# Reading a nanobody interface through its substitutions

The target is the 2-oxoglutarate dehydrogenase E1 component/KDG C-terminal domain-containing protein from Collibacillus ludicampi.

Target sequence: MRVLDDPYTANNGKEVERLILCTGKVAIDLSAALETGAFATNRLAIVRVEQLYPFPQDDLLQVLKRYPRLREVVWVQEEPKNMGAWMYMQPRLQALIHTPLRYIGWPERSSPAEGMADVHEGNQKQIIDKTLNFD

Starting nanobody, numbered sequentially along the chain: EVQLVESGGGLVQPGGSLRLSCTTSTSFFSRMEMGWYRQAPGKQRELVASISSGGSTKYADSMKGRFTISRDNARNTVFLEMNNLTTEDTAVYYCNAEFDPNEFETYYYWGQGTQVTVSS

Predicted complex (target, then binder):
Amino acid sequence: MRVLDDPYTANNGKEVERLILCTGKVAIDLSAALETGAFATNRLAIVRVEQLYPFPQDDLLQVLKRYPRLREVVWVQEEPKNMGAWMYMQPRLQALIHTPLRYIGWPERSSPAEGMADVHEGNQKQIIDKTLNFD
Amino acid sequence: EVQLVESGGGLVQPGGSLRLSCTTSTSFFSRMEMGWYRQAPGKQRELVASISSGGSTKYADSMKGRFTISRDNARNTVFLEMNNLTTEDTAVYYCNAEFDPNEFETYYYWGQGTQVTVSS
């Protein structure tokens, strides 16, 4: 499957206000965070993009049809803004959606080696929290 | 909710001028980077001009000298003054806003667009 829809919201997507798009390890971290029960999950959907190229336009359009009440689409990544998939995804997502688009992740960096392990862990917790909180 | 509303488009003759406006009613307009993009039929959306929250401007190379972006923070409005228009400027013009509430998030807002048609 090129795009994996959220298994918990596909049947009641009319309550979903935030569509979260992600790929790779961050999807696993988001799912693990939801299992803690700390977040209100009925208003969000986590959709995993398993194949970026070729761009899965038709699959994404089918997902968007399931969520008619979206207020925003969010791309989440753990890489710096200029070093992950965001630069590829942004113009393509912009062409598909009519909601605001939000980026959540590391800011732009000149080098991938600038992060430290302990700073990385703290920032990842902030990324997860900002992605899953409504307040 | 942030909404961007464009106005000022229309039909104009070659060599003519138009002023586009984009207005929003948000309390954080002064912190946004604002921009104008355009998209002609069958082409990709391209940057025309942008203006930072501090007033710094950027222009696509082909627009330098003919187009001017400006902002009025008191009226939550960004403008694009377009001069010496040619038929190649025919496109839908979109207002864009970027807002960084913190270092980990960027919000992207778009208007619905306003049509500019340059024809004799």

All structures and binding outcomes here are computed predictions, not measurements.

## CDR3 along the target strand

Trial 1. In the binder's CDR3 loop, Glu105 forms a salt bridge with target Arg102, Tyr107 hydrogen-bonds to that arginine, and Tyr108 rests against target Trp86 and Leu101. What do E105T, Y107R and Y108N do together?

Result: Predicted binding is far weaker, and the binder cannot be placed reliably. Losing both an acid and aromatic packing may be responsible. The starting design remains the parent sequence, which changes only when a variant outranks it.

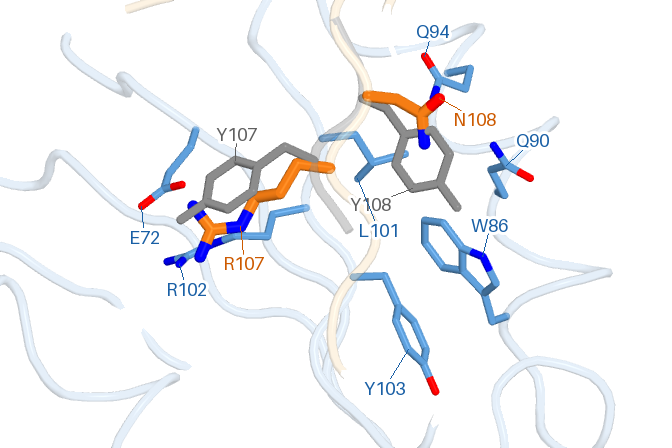
Y108N and Y107R overlaid on the parent pose near target Trp86 and Arg102, with old side chains gray, new ones orange and target residues blue. The close-ups each come from a single predicted structure, whose polar contacts are dashed; the text goes by what most predictions agree on, which may be fewer bonds.

Trial 2. Binder Phe104 lies against target Pro107, Asn123, Gln126 and Lys130, while binder Glu105 and Tyr107 hold target Arg102. How do F104Y, E105I and Y107F fare?

Result: The variant ranks far worse, with no dependable pose. Isoleucine and phenylalanine cannot supply the polar bonds to target Arg102, a plausible cause.

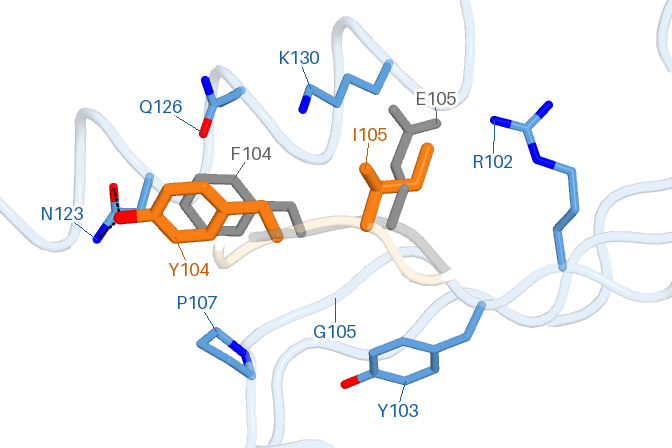
F104Y and E105I beside target Arg102, Pro107 and Lys130.

Trial 3. Binder Thr106 and Tyr108 hydrogen-bond to target Lys81, and binder Tyr109 touches target Pro100. What follows from T106D, Y108F and Y109F?

Result: These substitutions are expected to reduce affinity. The pose is uncertain, so contacts cannot show which is responsible.

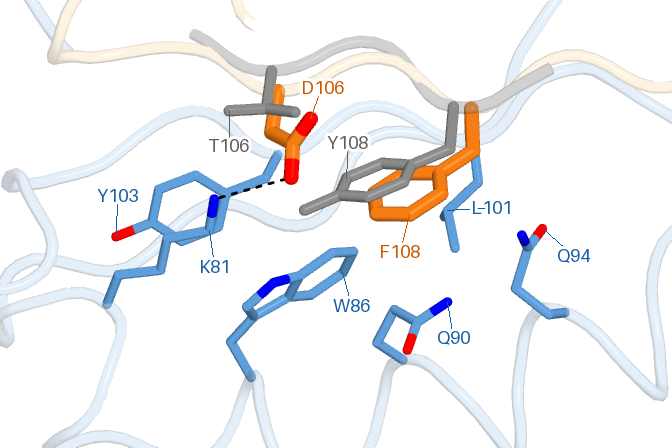
Y108F and T106D near target Lys81, Trp86 and Tyr103.

Trial 4. The backbones of binder Phe104, Thr106 and Tyr108 pair with target Gly105, Tyr103 and Leu101, respectively. What happens with F104N, T106D and Y108H?

Result: The set is predicted to destabilize the complex greatly, leaving no clear binding arrangement. Making three side chains more polar may undermine the packing around the paired strands.

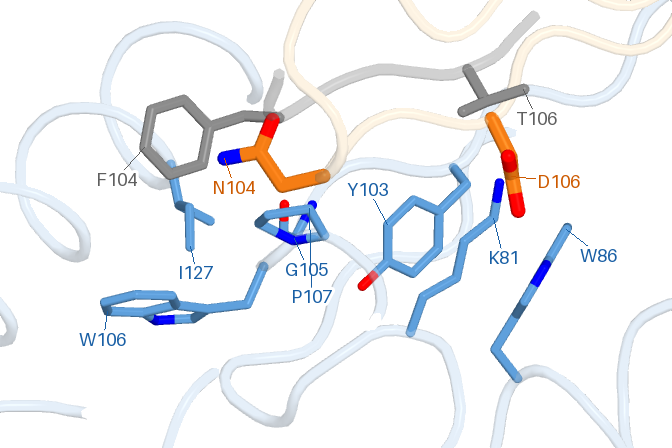
F104N and T106D overlaid on the parent pose near target Lys81, Tyr103 and Trp106.

## Around target Arg102 and Lys130

Trial 5. Binder Gly54, in CDR2, and Pro101, in CDR3, make no lasting target contact, while Glu105 touches target Arg102 and Lys130. What is the effect of G54D, P101R and E105D?

Result: Predicted binding is stronger, and this becomes the parent sequence. Binder Asp105 keeps the salt bridge to target Arg102, and binder Arg101 sits near that same positive charge. Binder Phe104 gains packing with target Trp106, and binder Tyr107 a hydrogen bond to target Glu72, while binder Thr106 lets go of target Lys81. The loop may settle differently, but this trial isolates no single substitution.

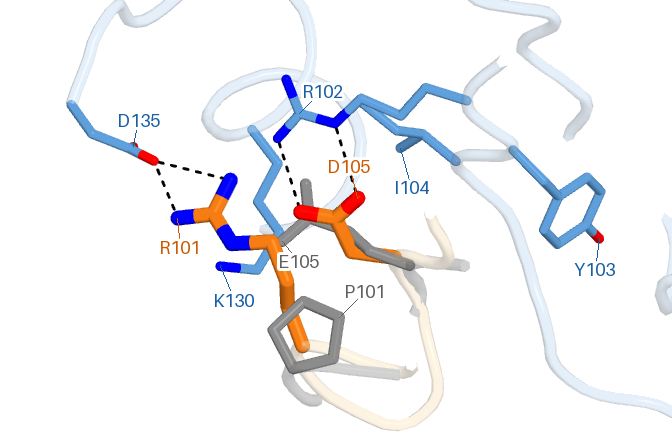
E105D and P101R near target Arg102, Lys130 and Asp135.

Trial 6. Binder Arg101 lies close to the like-charged target Arg102. What does reverting it with R101P do?

Result: The reversion ranks worse, so arginine contributes here. Proline makes no persistent contact, binder Tyr107 loses its bond to target Glu72, and binder Thr106 regains target Lys81. The contacts offer no clear explanation, though proline may restrict the loop's shape.

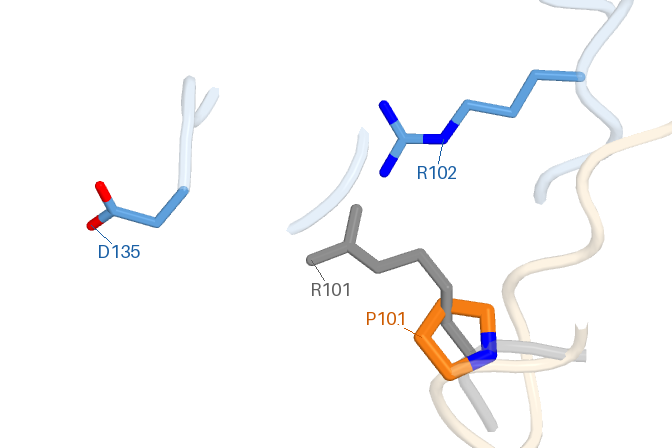
R101P with target Arg102 and Asp135.

Trial 7. Binder Asp105 and Tyr107 both engage target Arg102, and binder Tyr108 leans on target Trp86. How does the complex respond to D105N, Y107K and Y108I?

Result: The combination is predicted to be severely damaging, and no trustworthy pose emerges. Removing the acid and two rings probably takes away too much support.

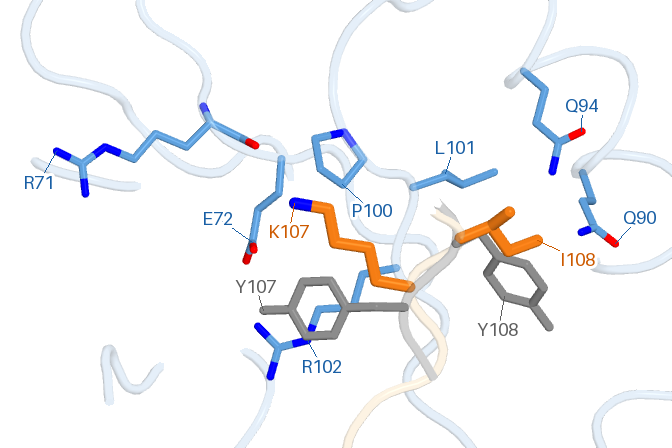
Y108I and Y107K overlaid on the parent pose near target Glu72, Leu101 and Arg102.

Trial 8. Binder Asp105 pairs its charge with target Arg102. What about D105F alone?

Result: Predicted binding is much weaker, and the binder's position is unresolved. Both glutamate and aspartate form the salt bridge, so the likely problem is replacing an acid with a bulky, neutral ring.

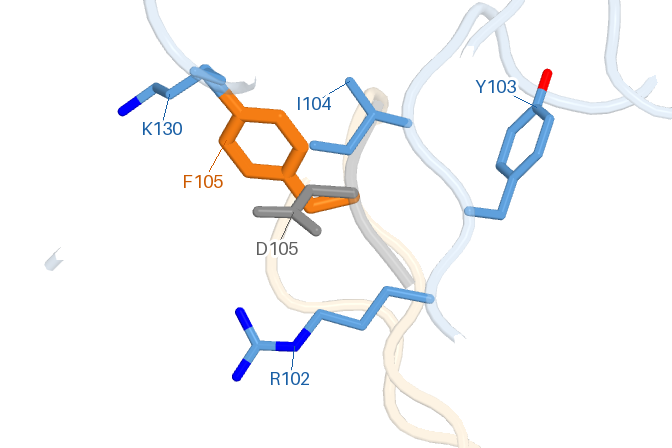
D105F beside target Arg102, Ile104 and Lys130.

Trial 9. Binder Asn102 only grazes target Lys130. How does N102V fare?

Result: It ranks far worse, without a reliable pose. So faint a contact hardly explains the loss, but branched, nonpolar valine may suit neither the loop's shape nor the nearby charge.

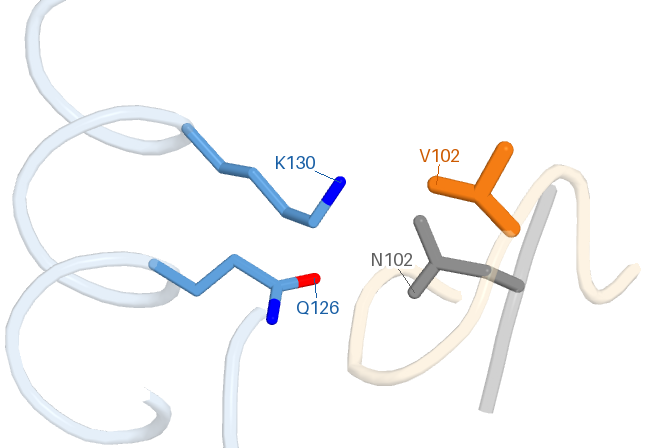
N102V near target Gln126 and Lys130.

Trial 10. Binder Asn102 still sits just within reach of target Lys130. How does N102D fare?

Result: The substitution is expected to enhance affinity and joins the parent sequence. Binder Asp102 forms a salt bridge with target Lys130. Aspartate is nearly the same shape as asparagine, so the added charge is the likely benefit.

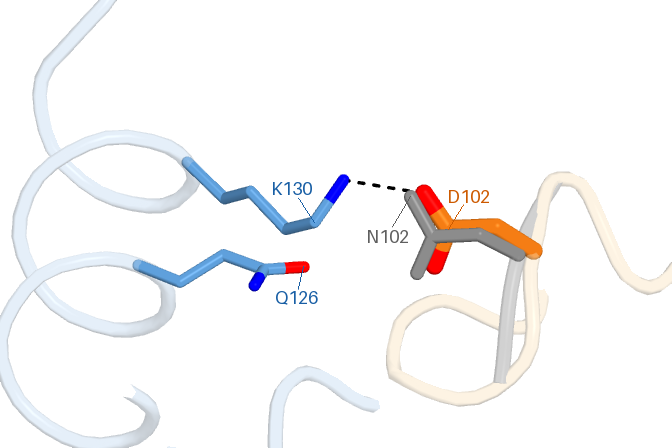
N102D near target Gln126 and Lys130.

## Around target Lys81 and Pro107

Trial 11. Binder Asp105 bridges to target Arg102, binder Thr106 pairs with the backbone of target Tyr103, and binder Tyr108 bonds to target Lys81. What comes of D105L, T106R and Y108W?

Result: A large drop in affinity is predicted, with no settled pose. Leucine cannot form the salt bridge, arginine may repel target Lys81, and tryptophan may crowd its site.

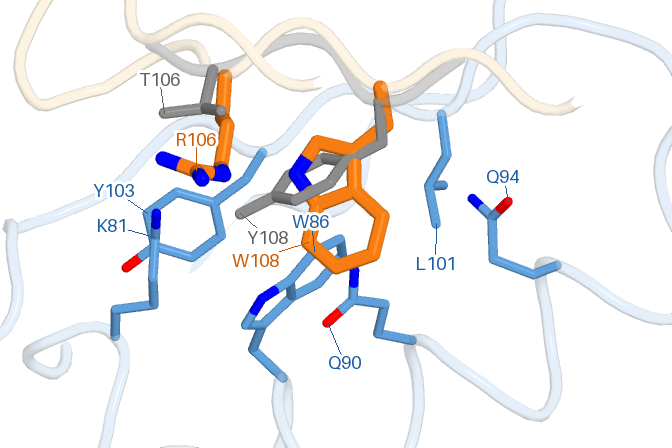
Y108W and T106R overlaid on the parent pose near target Lys81, Trp86 and Tyr103.

Trial 12. Binder Asp54 and Ser56 in CDR2 and Glu98 in CDR3 have no consistent target partners. What do D54G, S56G and E98K change?

Result: Predicted binding is weaker. Neither glycine engages the target, but binder Lys98 lies near target Lys81. Repulsion is a reasonable inference, although the glycines could also loosen CDR2.

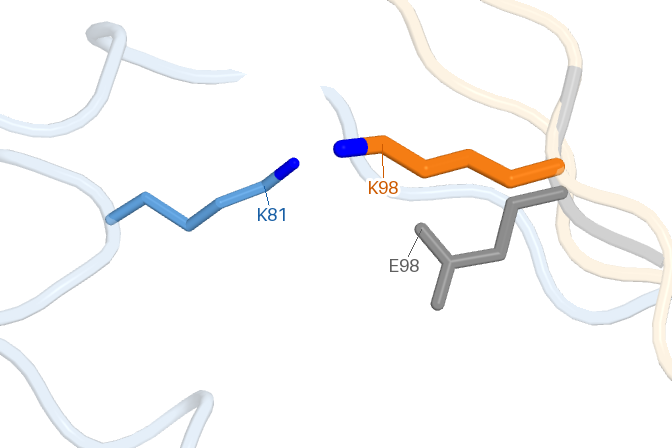
E98K beside target Lys81.

Trial 13. In the current parent sequence, Arg101 forms a salt bridge with target Asp135. Binder Glu103 brushes target Gly105 and Pro107, and binder Phe104 covers a patch including target Trp106 and Lys130. What happens with R101L, E103K and F104R?

Result: The variant ranks far worse. Binder Leu101 has no regular partner, and binder Tyr107 loses target Glu72. Binder Lys103 rests on target Pro107, while binder Arg104 hydrogen-bonds to target Asn123 and Gln126 but leaves target Trp106. Lost contacts and extra positive charge near target Lys130 may outweigh the new bonds.

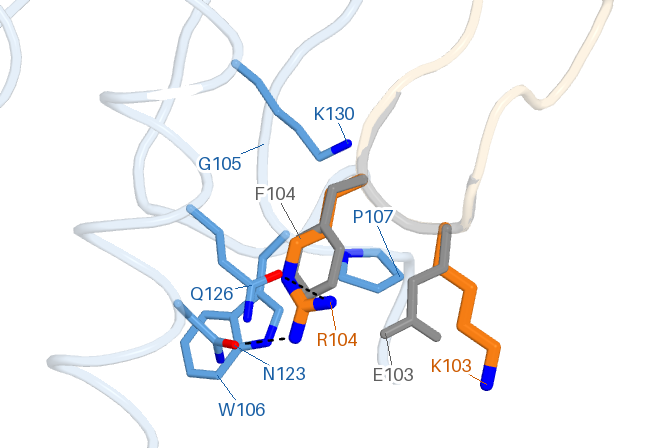
F104R and E103K among target Trp106, Pro107, Gln126 and Lys130.

## The aromatic positions of CDR3

Trial 14. Binder Asp102 pairs with target Lys130, binder Tyr107 bonds to target Glu72 and Arg102, and binder Tyr108 meets target Trp86. How do D102E, Y107F and Y108I fare?

Result: They are predicted to be highly damaging, and the pose is undetermined. Losing the ring at binder position 108 is one candidate cause, but the effects cannot be separated.

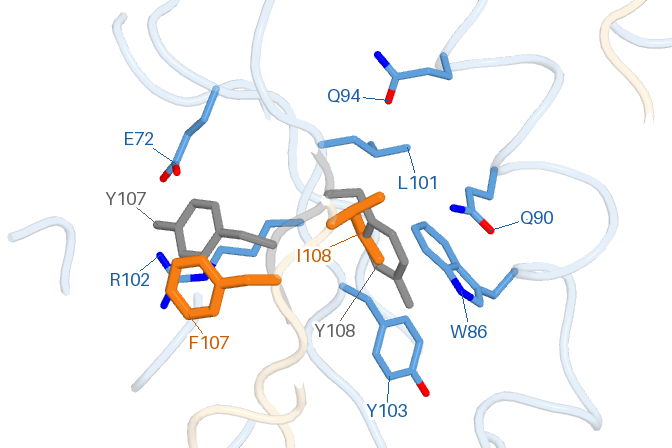
Y108I and Y107F near target Glu72, Trp86 and Arg102.

Trial 15. Binder Tyr108 sits against target Trp86 and Leu101 and hydrogen-bonds to target Lys81. What does Y108N do alone?

Result: Predicted binding is far weaker. Asparagine keeps the backbone bond and packing with target Leu101 but loses the other two partners. A new salt bridge from binder Glu98 to target Lys81 does not compensate, suggesting that the ring's packing against target Trp86 matters greatly.

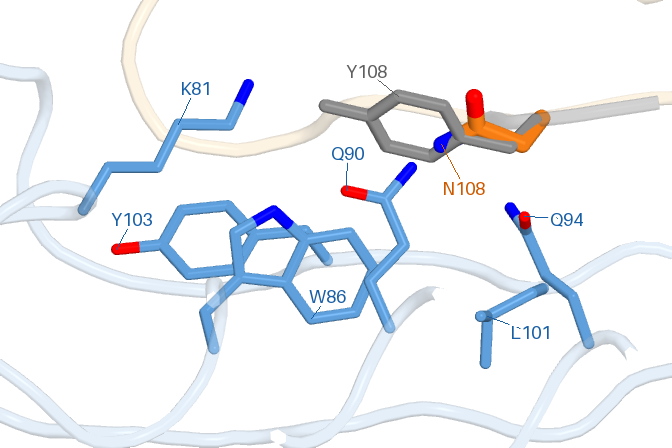
Y108N with target Lys81, Trp86 and Leu101.

Trial 16. Binder Phe104 touches target Trp106, Pro107 and Gln126, binder Tyr107 bonds to target Glu72 and Arg102, and binder Tyr109 rests on target Pro100. What follows from F104N, Y107R and Y109S?

Result: The set is predicted to be advantageous and enters the parent sequence. Binder Asn104 keeps its backbone pairing, adds hydrogen bonds to target Gln126 and the backbone of target Gly105, and fits against target Trp106 and Ile127. Binder Arg107 lies along target Arg102 despite their like charges, and binder Ser109 disengages.

In the binder's framework, Gln44 now bonds to target Gln57, and binder Arg45 reaches target Ala95 and Ile97. The links from binder Arg101 to target Asp135 and from binder Tyr108 to target Lys81 disappear. New hydrogen bonds and a wider footprint may explain the gain, but no substitution can be credited alone.

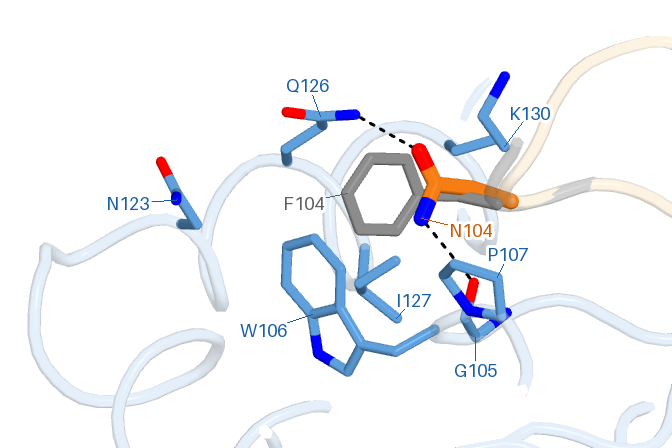
F104N among target Gly105, Trp106, Gln126 and Ile127.

## The whole interface

The best design comes from trial 16 and ranks far better than the start. It carries G54D, P101R, N102D, F104N, E105D, Y107R and Y109S.

Final sequence: EVQLVESGGGLVQPGGSLRLSCTTSTSFFSRMEMGWYRQAPGKQRELVASISSDGSTKYADSMKGRFTISRDNARNTVFLEMNNLTTEDTAVYYCNAEFDRDENDTRYSWGQGTQVTVSS

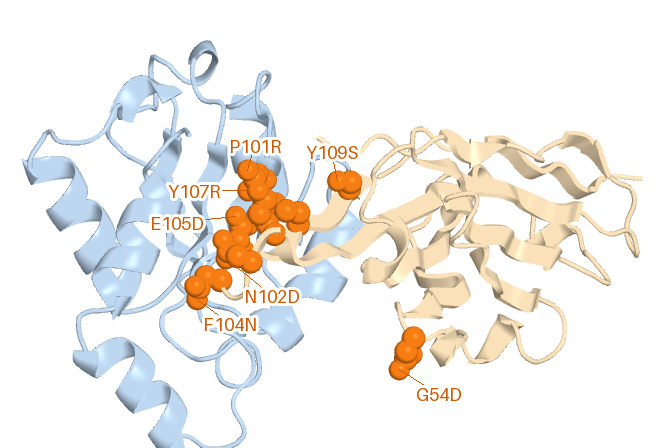
The final complex, with the target pale blue, the binder pale orange and side chains that differ from the start as orange spheres.

The predictions favor a CDR3 whose backbone at positions 104, 106 and 108 pairs with target Gly105, Tyr103 and Leu101. Single substitutions support four binder side chains: tyrosine at 108 against target Trp86, an acid at 105 for target Arg102, aspartate at 102 for target Lys130, and arginine over proline at 101.

Other preferences are less certain. In the final model, binder Asp100 and Thr106 engage target Lys81, while framework residues Arg45 and Trp110 meet target Gln94 and His98. Binder position 104 accommodates phenylalanine or asparagine, 107 tyrosine or arginine, and 109 tyrosine or serine. Context matters, since F104N and Y107R also appear in poorly ranked variants that replace binder Tyr108.

The predictions argue against giving up the binder's ring at 108 or placing hydrophobic residues at 102 or 105. More tentatively, they disfavor replacing binder Thr106 with a charged residue or adding positive charge near target Lys81 and Lys130.